Improving a Small Protein Binder, One Mutant at a Time

The target is a bacterial protein phosphatase 2C domain-containing protein; the sequence used may be one domain of it.

Target sequence: MWSPVRSKQTQEAGGSRAARPFGPMQRLFGRPHSISTEVVLPERSAAATPASIQADYGTIVGTDVELRAASVRGLSHRADPGHVRQDSYAWATSDDRLFVAVADGVGSASHSQIGAWTATRAAVELLSSGLGDPRTLGRVVAARIGATARDLGLNPAALATTLTVAMVRIGDADAPWRVAVAEWGDSRASVFTPGEVVEGHPAWRRVTAETAAVLANDVPALPLHVEPTARGTAMLVPGDVLLVATDGIDAHLRAENPVGHGLGHSWTRPPSIAQFLCDVDFERVGARDDRTAVAMFRPARTGESDLVGGEK

Starting binder sequence: MDWIDKLKGLDKEEILEAAEQLREENPEFAEVIDELIEVLIDLIDSNISLEDILDYIEFFYELYNDQ

A model of the two together, with the target as the first chain:
């Protein structure tokens, strides 16, 4: 049983049979494990860290959702030991709901990484406790950032950060799942249906509507700008991917950008965590910021009840 | 001065009453205090924790005094 490539349960390799597999990225030396190597994630993400990379992968406990999350220190920060990664992500579940938050610390703010950590943690805690109103969420997150600033003897503006939150209402395996998004700044949530193409490019569909009258050359940020800058809803159908990402990723999802094209190919199914990290840490001229992506993969419709009895 | 310290130990309803009294005692700031009171009602109605309500009050005063 020494196959480095796991055989598919059903063989129908089509034209990509010899191409890139959705297989293990781990190199096998010797015999494979005799126990399951599946990773199950807890209901809540761990605390944010200042490490140059933070990542998570697996199936969120109590759900069928595959998660891949990565936050990677950008090139602009790697050469200076005094500049840590200023992005953050978090998730939490409650009942049939999954909450995800990402934050992008404002680069001109001296302690923006602490603001970003505070914002994502506060957001998922408040949302998972039942808070449903984005305006109230913004007020309380801002107040928690303010309290953290006071504890540090700093002005709240020193902890300035963006925030984007998404709620997924997990429903039946064959029904659309509702997604709701609120934003403070320029991080985005997008829905992607593998194989869907618009004018030859993968269709990364932003959940919130763009505000065409925006001259705000300054990105509104918490804690001083407590009102959501955008809201939106979408449906997540079986096989879809919900991506919540800071602008280090999202800015490159535009049509005709090779990054958005490459991610659309790579993320048709949940990649290994090593491949996901490579994808998030892509190299492209001008892409120097921290990058954070939380990708939630909804299982395709092959979750029918006849699979439940698939014993020996 | 240390009226936020006086709020420690009060429940949410008593905090709202303290804000109303502050408004009464400071009519020259009534508009600003009315704004705070409206938000406090929303926070209480949203079942926001006492600790978060106190953090909001401090944050609100900090913003007001910075302007």
């Amino acid at each position: 049983m020494w196959s480095p490539v796991r055989s598919k349960q059903t063989q129908e390799a089509g034209g990509s049979r010899a191409a890139r597999p959705f297989g293990p990225m781990q190199r096998l030396f010797g015999r494979p494990h005799s126990i399951s190597t599946e990773v199950v994630l807890p209901e809540r993400s761990a605390a944010a860290t200042p490490a140059s990379i933070q990542a998570d992968y697996g199936t969120i406990v109590g759900t069928d959702v595959e998660l891949r999350a990565a936050s990677v220190r950008g090139l602009s920060h790697r050469a200076d030991p005094g500049h840590v990664r200023q992005d953050s992500y978090a998730w939490a579940t409650s009942d049939d709901r999954l909450f995800v938050a990402v934050a992008d610390g404002v680069g001109s703010a001296s302690h923006s990484q602490i603001g970003a950590w505070t914002a994502t943690r506060a957001a998922v805690e408040l949302l998972s406790s039942g808070l449903g109103d984005p305006r109230t969420l913004g007020r309380v997150v801002a107040a928690r950032i303010g309290a953290t600033a006071r504890d540090l003897g700093l002005n709240p503006a020193a902890l300035a950060t963006t925030l984007t939150v998404a709620m997924v209402r997990i429903g039946d395996a064959d029904a659309p799942w509702r997604v709701a998004v609120a934003e403070w700044g320029d991080s985005r949530a997008s829905v992607f249906t593998p194989g869907e193409v618009v004018e030859g490019h993968p269709a990364w569909r932003r959940v919130t509507a763009e505000t065409a009258a925006v001259l705000a050359n300054d990105v509104p940020a918490l804690p001083l700008h407590v009102e959501p800058t955008a809201r939106g809803t979408a449906m997540l159908v079986p096989g879809d991917v919900l991506l919540v990402a800071t602008d280090g990723i999202d800015a490159h999802l535009r049509a005709e950008n090779p990054v958005g094209h490459g991610l659309g190919h790579s993320w048709t199914r949940p990649p290994s965590i090593a491949q996901f990290l490579c994808d998030v840490d892509f190299e492209r001229v001008g892409a120097r910021d921290d990058r954070t992506a939380v990708a939630m993969f909804r299982p395709a419709r092959t979750g029918e009840s006849d699979l439940v009895g698939g014993e020996k | 001065m240390d009226w936020i310290d006086k709020l420690k130990g009060l429940d949410k309803e008593e905090i709202l009453e303290a804000a109303e009294q502050l408004r009464e005692e400071n009519p020259e700031f009534a508009e600003v205090i009315d704004e705070l009171i409206e938000v406090l009602i929303d926070l209480i109605d949203s079942n926001i924790s006492l600790e978060d309500i106190l953090d909001y009050i401090e944050f609100f005063y900090e913003l007001y005094n910075d302007q």

Every structure and every binding outcome described here is computed, and none has been measured.

The first mutant carries a single substitution, D42M, in the third helix of the binder. D42M in the binder is expected to lower affinity for the target, and by a wide margin. In the starting design, which serves as the first baseline, the binder's D42 forms a salt bridge with the target's R139. Methionine has no charge, so that pairing disappears, and M42 instead rests against D133 and T136 of the target. The neighboring contacts also rearrange: the binder's I48 gives up T136 and V140 and reaches L126. A likely reason for the drop is that an uncharged, greasy side chain cannot replace an acid beside an arginine. The baseline remains the starting design.

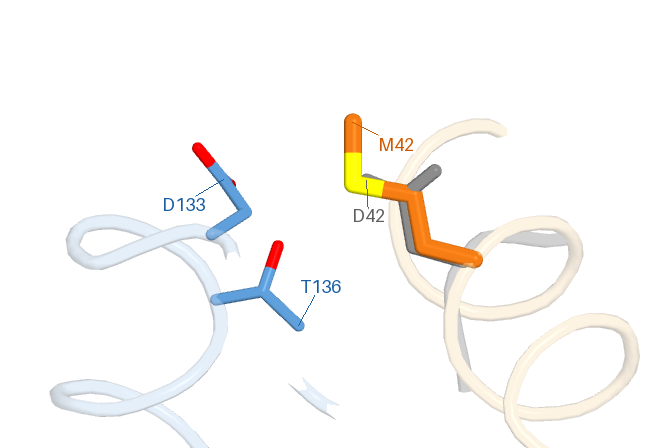
Close-up of D42M, with the old side chain in gray, the new one in orange and the target's D133 and T136 in blue. Throughout, dashed lines are the polar contacts of just the one model drawn; the discussion ignores those that don't recur across predictions.

The second mutant, S46K, changes a residue one helical turn further along the same helix. Predicted summary for S46K: an improvement. Serine is small, and in the baseline S46 makes only slight contact with the target's L131 and T136. The lysine reaches much more. It lies against L131 and T136, hydrogen-bonds to T136 and forms a salt bridge with the target's D133. The binder's D42 now also hydrogen-bonds to T136, although it sits near D133, which carries the same negative charge. The inference is that a long, positively charged side chain suits a spot beside an aspartate. S46K is carried forward, and the baseline now contains K46.

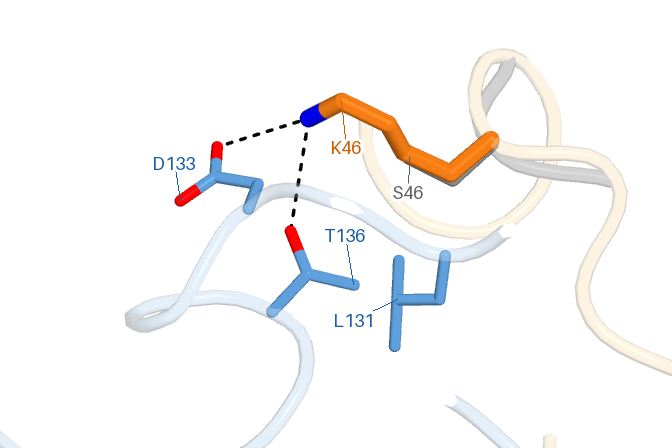
Close-up of S46K, with the target's L131, D133 and T136.

The third mutant combines F29N, in a loop ahead of the third helix, with D42Q in that helix and E62D in the fourth. Predicted binding to the target is what is examined for this triple variant, and the result is a large loss relative to the baseline. Position 29 has no steady contact with the target before or after. Glutamine at 42 keeps a hydrogen bond to T136 but loses the salt bridge with R139, which the binder's E35 takes up instead. D62 retains the salt bridge that E62 makes with the target's R150, but not the broader contact. The binder's K46 also loses its salt bridge with D133. The loss of charge at position 42 may contribute, but the three substitutions arrive together and their effects cannot be separated. The baseline is unchanged.

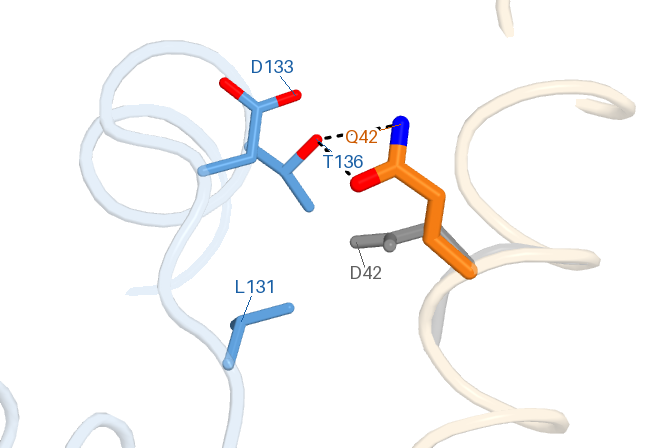
Close-up of D42Q from the triple mutant, with the target's L131, D133 and T136.

In the fourth mutant, L63E alters a residue near the end of the binder's fourth helix. L63E in the binder is expected to lower affinity for the target substantially. In the baseline, L63 has only a marginal contact with the target's L224, and E63 has no steady contact at all. The larger change is elsewhere, because the whole binder shifts on the target. D42 loses both its hydrogen bond to T136 and its salt bridge with R139, and the binder's V39 comes away from R139. One plausible reading is that a charged side chain is poorly suited to a place next to a leucine, though so slight an original contact does not fully account for so large an effect. L63 stays in the baseline.

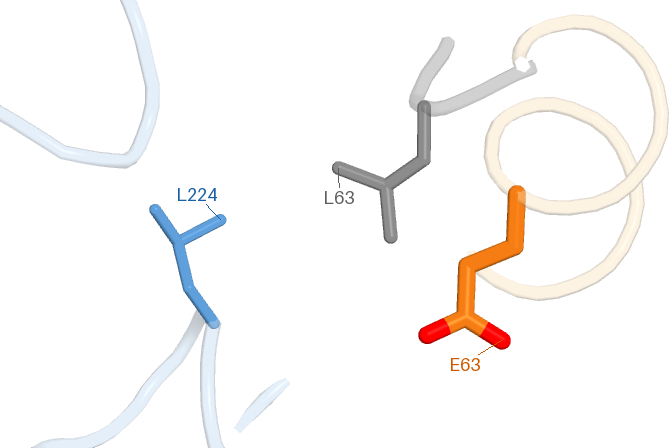
Close-up of L63E, with the target's L224.

The fifth mutant joins D42Q and E62D to Y64Q, a change near the end of the fourth helix. Predicted summary for D42Q, E62D and Y64Q together: a setback. Position 64 has no steady target contact with either residue. Q42 hydrogen-bonds to D133 and T136 of the target, yet it no longer pairs with R139. D62 is left with only a faint contact to R150, where E62 had both a salt bridge and close packing. K46 again loses its salt bridge with D133. The shorter acid at 62 and the missing charge at 42 are both candidate causes, and this mutant cannot choose between them. The baseline still differs from the start only by S46K.

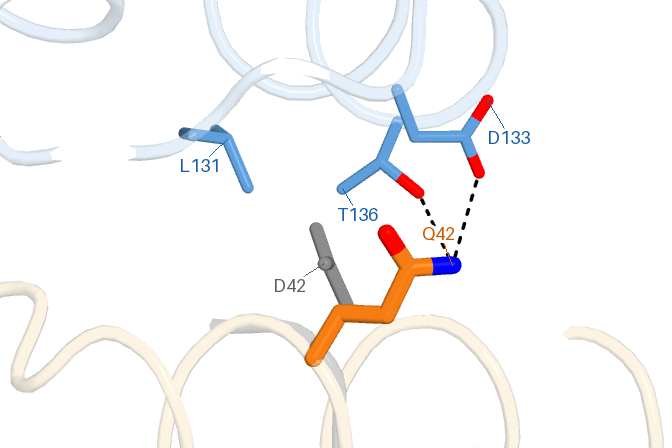
Close-up of D42Q from the mutant that also carries E62D and Y64Q, with the target's L131, D133 and T136.

The sixth mutant brings together L43M in the third helix and E58Q and E62D in the fourth. Predicted binding to the target is what is examined for this variant, and the result is a gain over the baseline. L43 touches T136 and V140 of the target only lightly, whereas M43 lies against R139. In the baseline, E58 and E62 both pair with the target's R150. Now Q58 keeps its contact without the charge, and D62 keeps the salt bridge. Some contacts are lost, including the salt bridge between D42 and R139. Methionine is long and flexible, which may help it lie along the arginine, but no single substitution can be given the credit. All three are carried forward, so the baseline now has M43, K46, Q58 and D62.

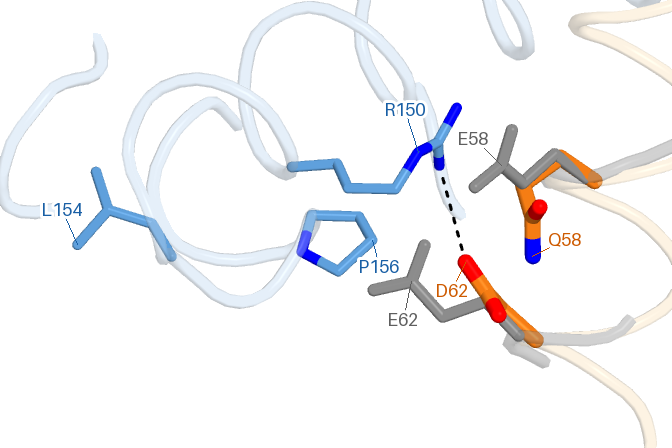
Close-up of E58Q and E62D, with the target's R150, L154 and P156.

The seventh mutant applies V39I and M43E in the third helix and L63K in the fourth. Together, V39I, M43E and L63K in the binder are expected to lower affinity for the target severely. In the baseline, V39 and M43 both rest against the target's R139, and L63 lies at the edge of L224. For the mutant, the computation gives no placement of the binder that can be trusted, so there are no new contacts to compare. The new lysine puts a charge near a leucine, which may be unfavorable, but the substitutions cannot be disentangled. None is kept.

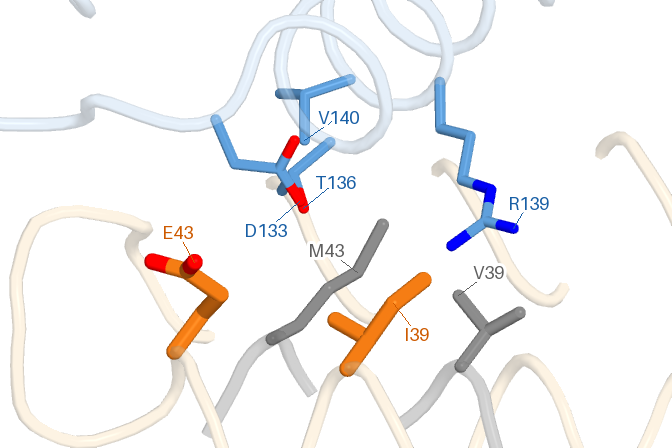
Close-up of V39I and M43E, with the target's D133, T136, R139 and V140.

The eighth mutant tests D42Q by itself. Predicted summary for D42Q: a setback. In the current baseline, D42 hydrogen-bonds to the target's T136 while lying close to the like-charged D133. Q42 hydrogen-bonds to both residues, which looks favorable on paper. Around it, however, K46 loses its salt bridge with D133 and touches G130 instead, and V39 leaves R139. E35 of the binder gains a salt bridge with R139, evidently without making up the difference. Glutamine is close to aspartate in character but lacks its charge, and that is the probable cause. D42 remains in the baseline.

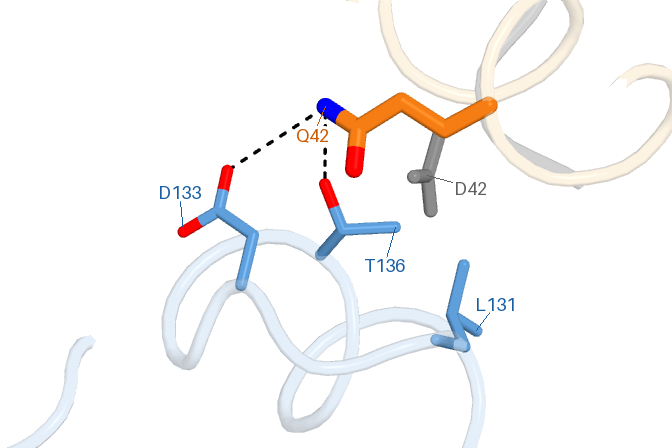
Close-up of D42Q as a single substitution, with the target's L131, D133 and T136.

The ninth mutant adds two substitutions to D42Q: I37V in the third helix and D66A in the tail that follows the fourth. Predicted binding to the target is what is examined for this variant, and the result is a loss relative to the baseline. Neither position 37 nor position 66 has steady contact with the target, before or after. The changes that can be seen resemble those of D42Q alone: K46 parts from D133, V39 parts from R139, and E35 pairs with R139. The loss of the acid at 42 probably accounts for at least part of the result; the contacts are silent on the other two. The baseline stands.

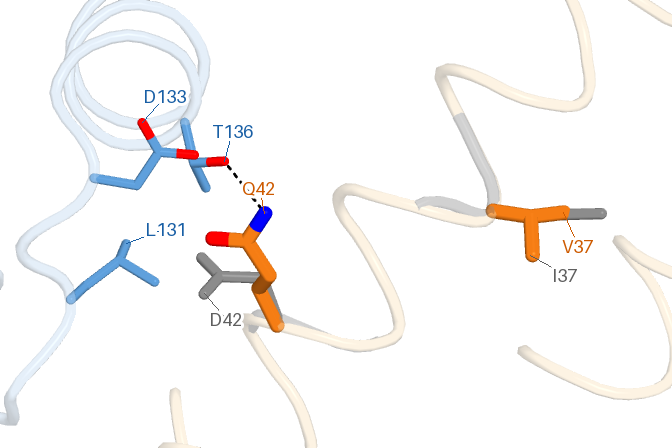
Close-up of D42Q and I37V, with the target's L131, D133 and T136.

The tenth mutant carries I37V alone. I37V in the binder is expected to lower affinity for the target. Position 37 has no steady contact with the target with either side chain, and no other contact changes, so the interface does not explain the loss. Valine is slightly smaller than isoleucine, and an effect on the binder's own packing is possible, but nothing here demonstrates it. I37 is retained.

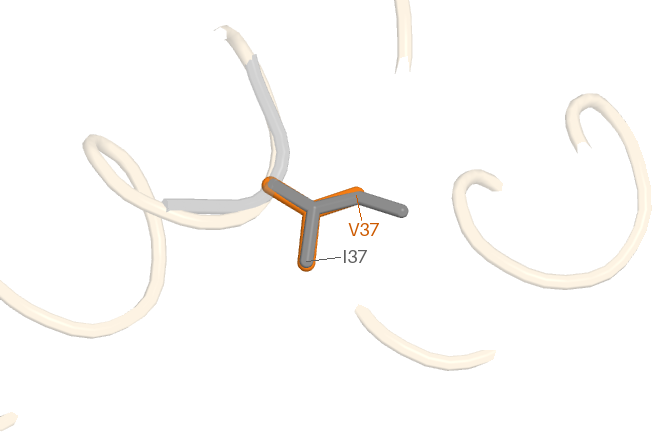
Close-up of I37V, with no target residue near enough to be drawn.

The eleventh mutant, D42H, places a ring where the acid was. Predicted summary for D42H: a serious setback. H42 lies against the target's T136, but the hydrogen bond that D42 makes there is gone. K46 also loses its contacts with D133 and T136, including the salt bridge. As with glutamine, E35 picks up R139. Methionine, glutamine and histidine differ in size and polarity, but all lack the dependable negative charge of aspartate, which is the simplest account that fits all three. D42 is kept.

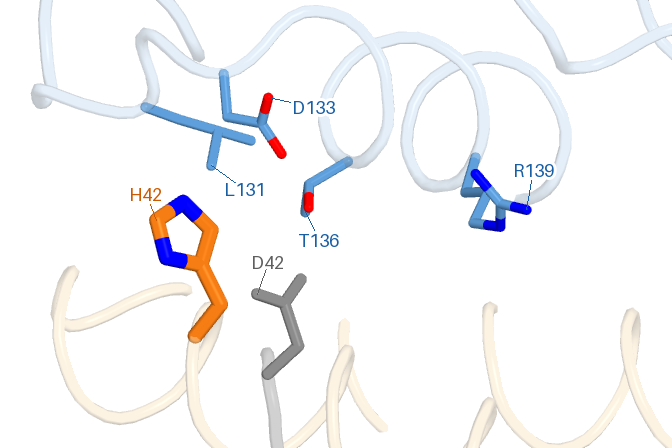
Close-up of D42H, with the target's L131, D133, T136 and R139.

The twelfth mutant, K46L, replaces the lysine introduced earlier. Predicted binding to the target is what is examined for the K46L variant, and the result is a loss relative to the baseline. Leucine still lies against the target's L131 and T136, but it cannot form the salt bridge with D133. D42 recovers its salt bridge with R139, yet gives up its hydrogen bond to T136. The comparison suggests that greasy contact alone is not enough here and that the positive charge matters. K46 stays.

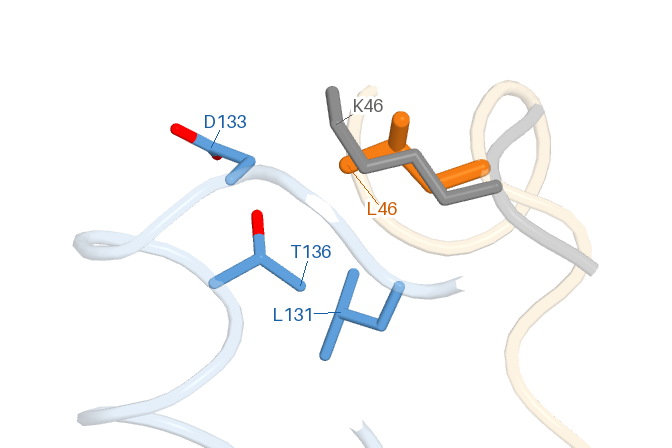
Close-up of K46L, with the target's L131, D133 and T136.

The thirteenth mutant, I57V, trims a residue in the fourth helix. I57V in the binder is expected to leave affinity for the target about where it was. Neither side chain has steady contact with the target. The nearby F59 gains contacts with the target's G146 and P156, but these bring no clear benefit. A small change between two similar greasy side chains, away from the target, is plausibly tolerated. It is not carried forward.

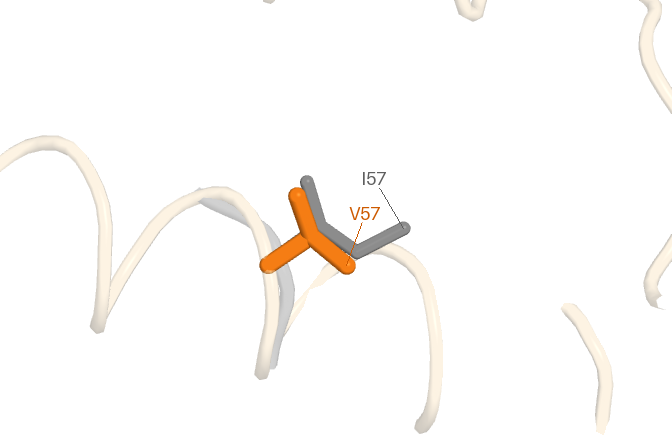
Close-up of I57V, with no target residue near enough to be drawn.

The fourteenth mutant, I48R, falls in the loop between the third and fourth helices. Predicted summary for I48R: a severe setback. In the baseline, I48 sits against L131, T136 and V140 of the target. With arginine there, the computation no longer yields a reliable placement, so no replacement contacts can be read. Arginine is both larger than isoleucine and charged, and it is probably a poor fit for a largely greasy site. I48 remains.

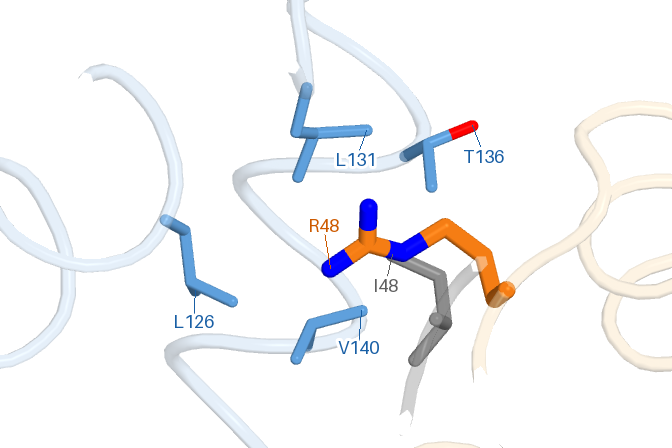
Close-up of I48R, with the target's L126, L131, T136 and V140.

The fifteenth mutant, E13K, reverses a charge in the binder's second helix. Predicted binding to the target is what is examined for the E13K variant, and the result is near parity with the baseline. Position 13 makes no steady contact with the target in either form, which fits the small effect. E13 is kept.

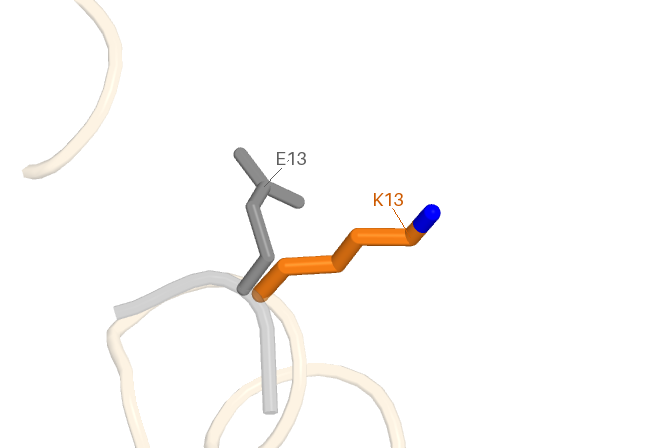
Close-up of E13K, with no target residue near enough to be drawn.

The sixteenth mutant changes three fourth-helix residues at once: D52E, D55F and Y56H. Together, D52E, D55F and Y56H in the binder are expected to lower affinity for the target drastically. In the baseline, D52 pairs with the target's R144 and touches V140, D55 lies against A143 and A147, and Y56 covers R139 and A143. The mutant has no dependable predicted placement, so the fate of each contact is unknown. Bulky phenylalanine may crowd the small alanines, but the blame cannot be assigned to one substitution.

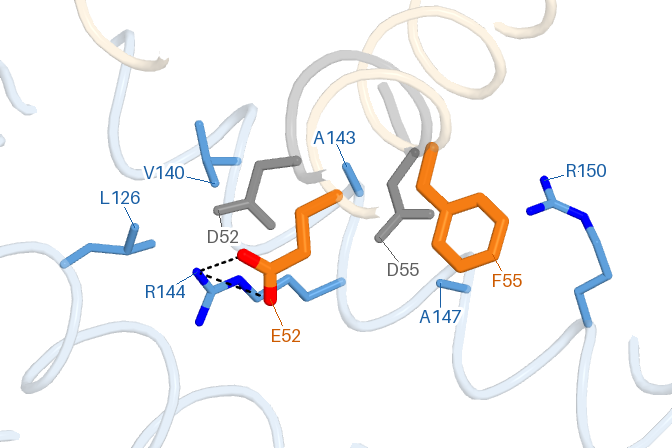
Close-up of D52E and D55F, with the target's L126, V140, A143, R144, A147 and R150.

The best design overall is therefore the sixth mutant, which differs from the start by L43M, S46K, E58Q and E62D and is predicted to bind better than the starting design.

Final binder sequence: MDWIDKLKGLDKEEILEAAEQLREENPEFAEVIDELIEVLIDMIDKNISLEDILDYIQFFYDLYNDQ

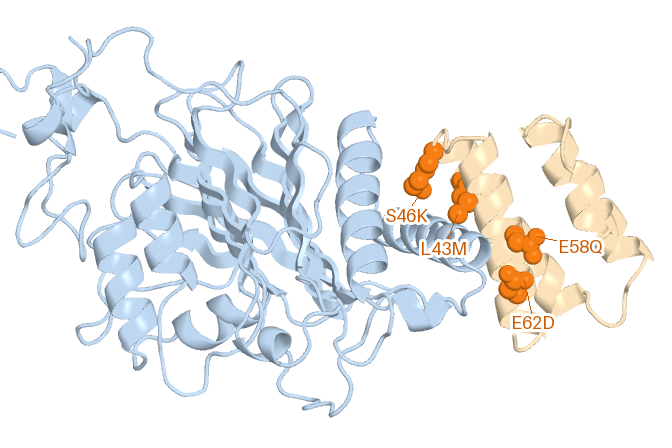
The whole final complex, with the target in pale blue, the binder in pale orange and the side chains that differ from the start as orange spheres.

Taken together, the predictions favor a binder that matches charge to charge along its third and fourth helices and keeps a greasy residue in the loop between them. Position 46 favors a long, positive side chain that can reach the target's D133 while lying against L131 and T136; serine and leucine both do less well. Position 42 favors aspartate, since methionine, glutamine and histidine each lower the predicted affinity when tried alone. Position 48 favors isoleucine against L131, T136 and V140, and arginine should be avoided there.

Other lessons are less certain. M43, Q58 and D62 succeed as a group, so their separate worth is unknown, though an acid at 62 can still pair with the target's R150. The trio of D52, D55 and Y56, facing R144, the alanines at 143 and 147, and R139, is best left intact until its members are tested singly. Charge at position 63 looks unwise: glutamate fails alone, and lysine fails in company. Positions away from the target are not automatically free, because I57V and E13K change little while I37V costs affinity in the predictions for no visible reason.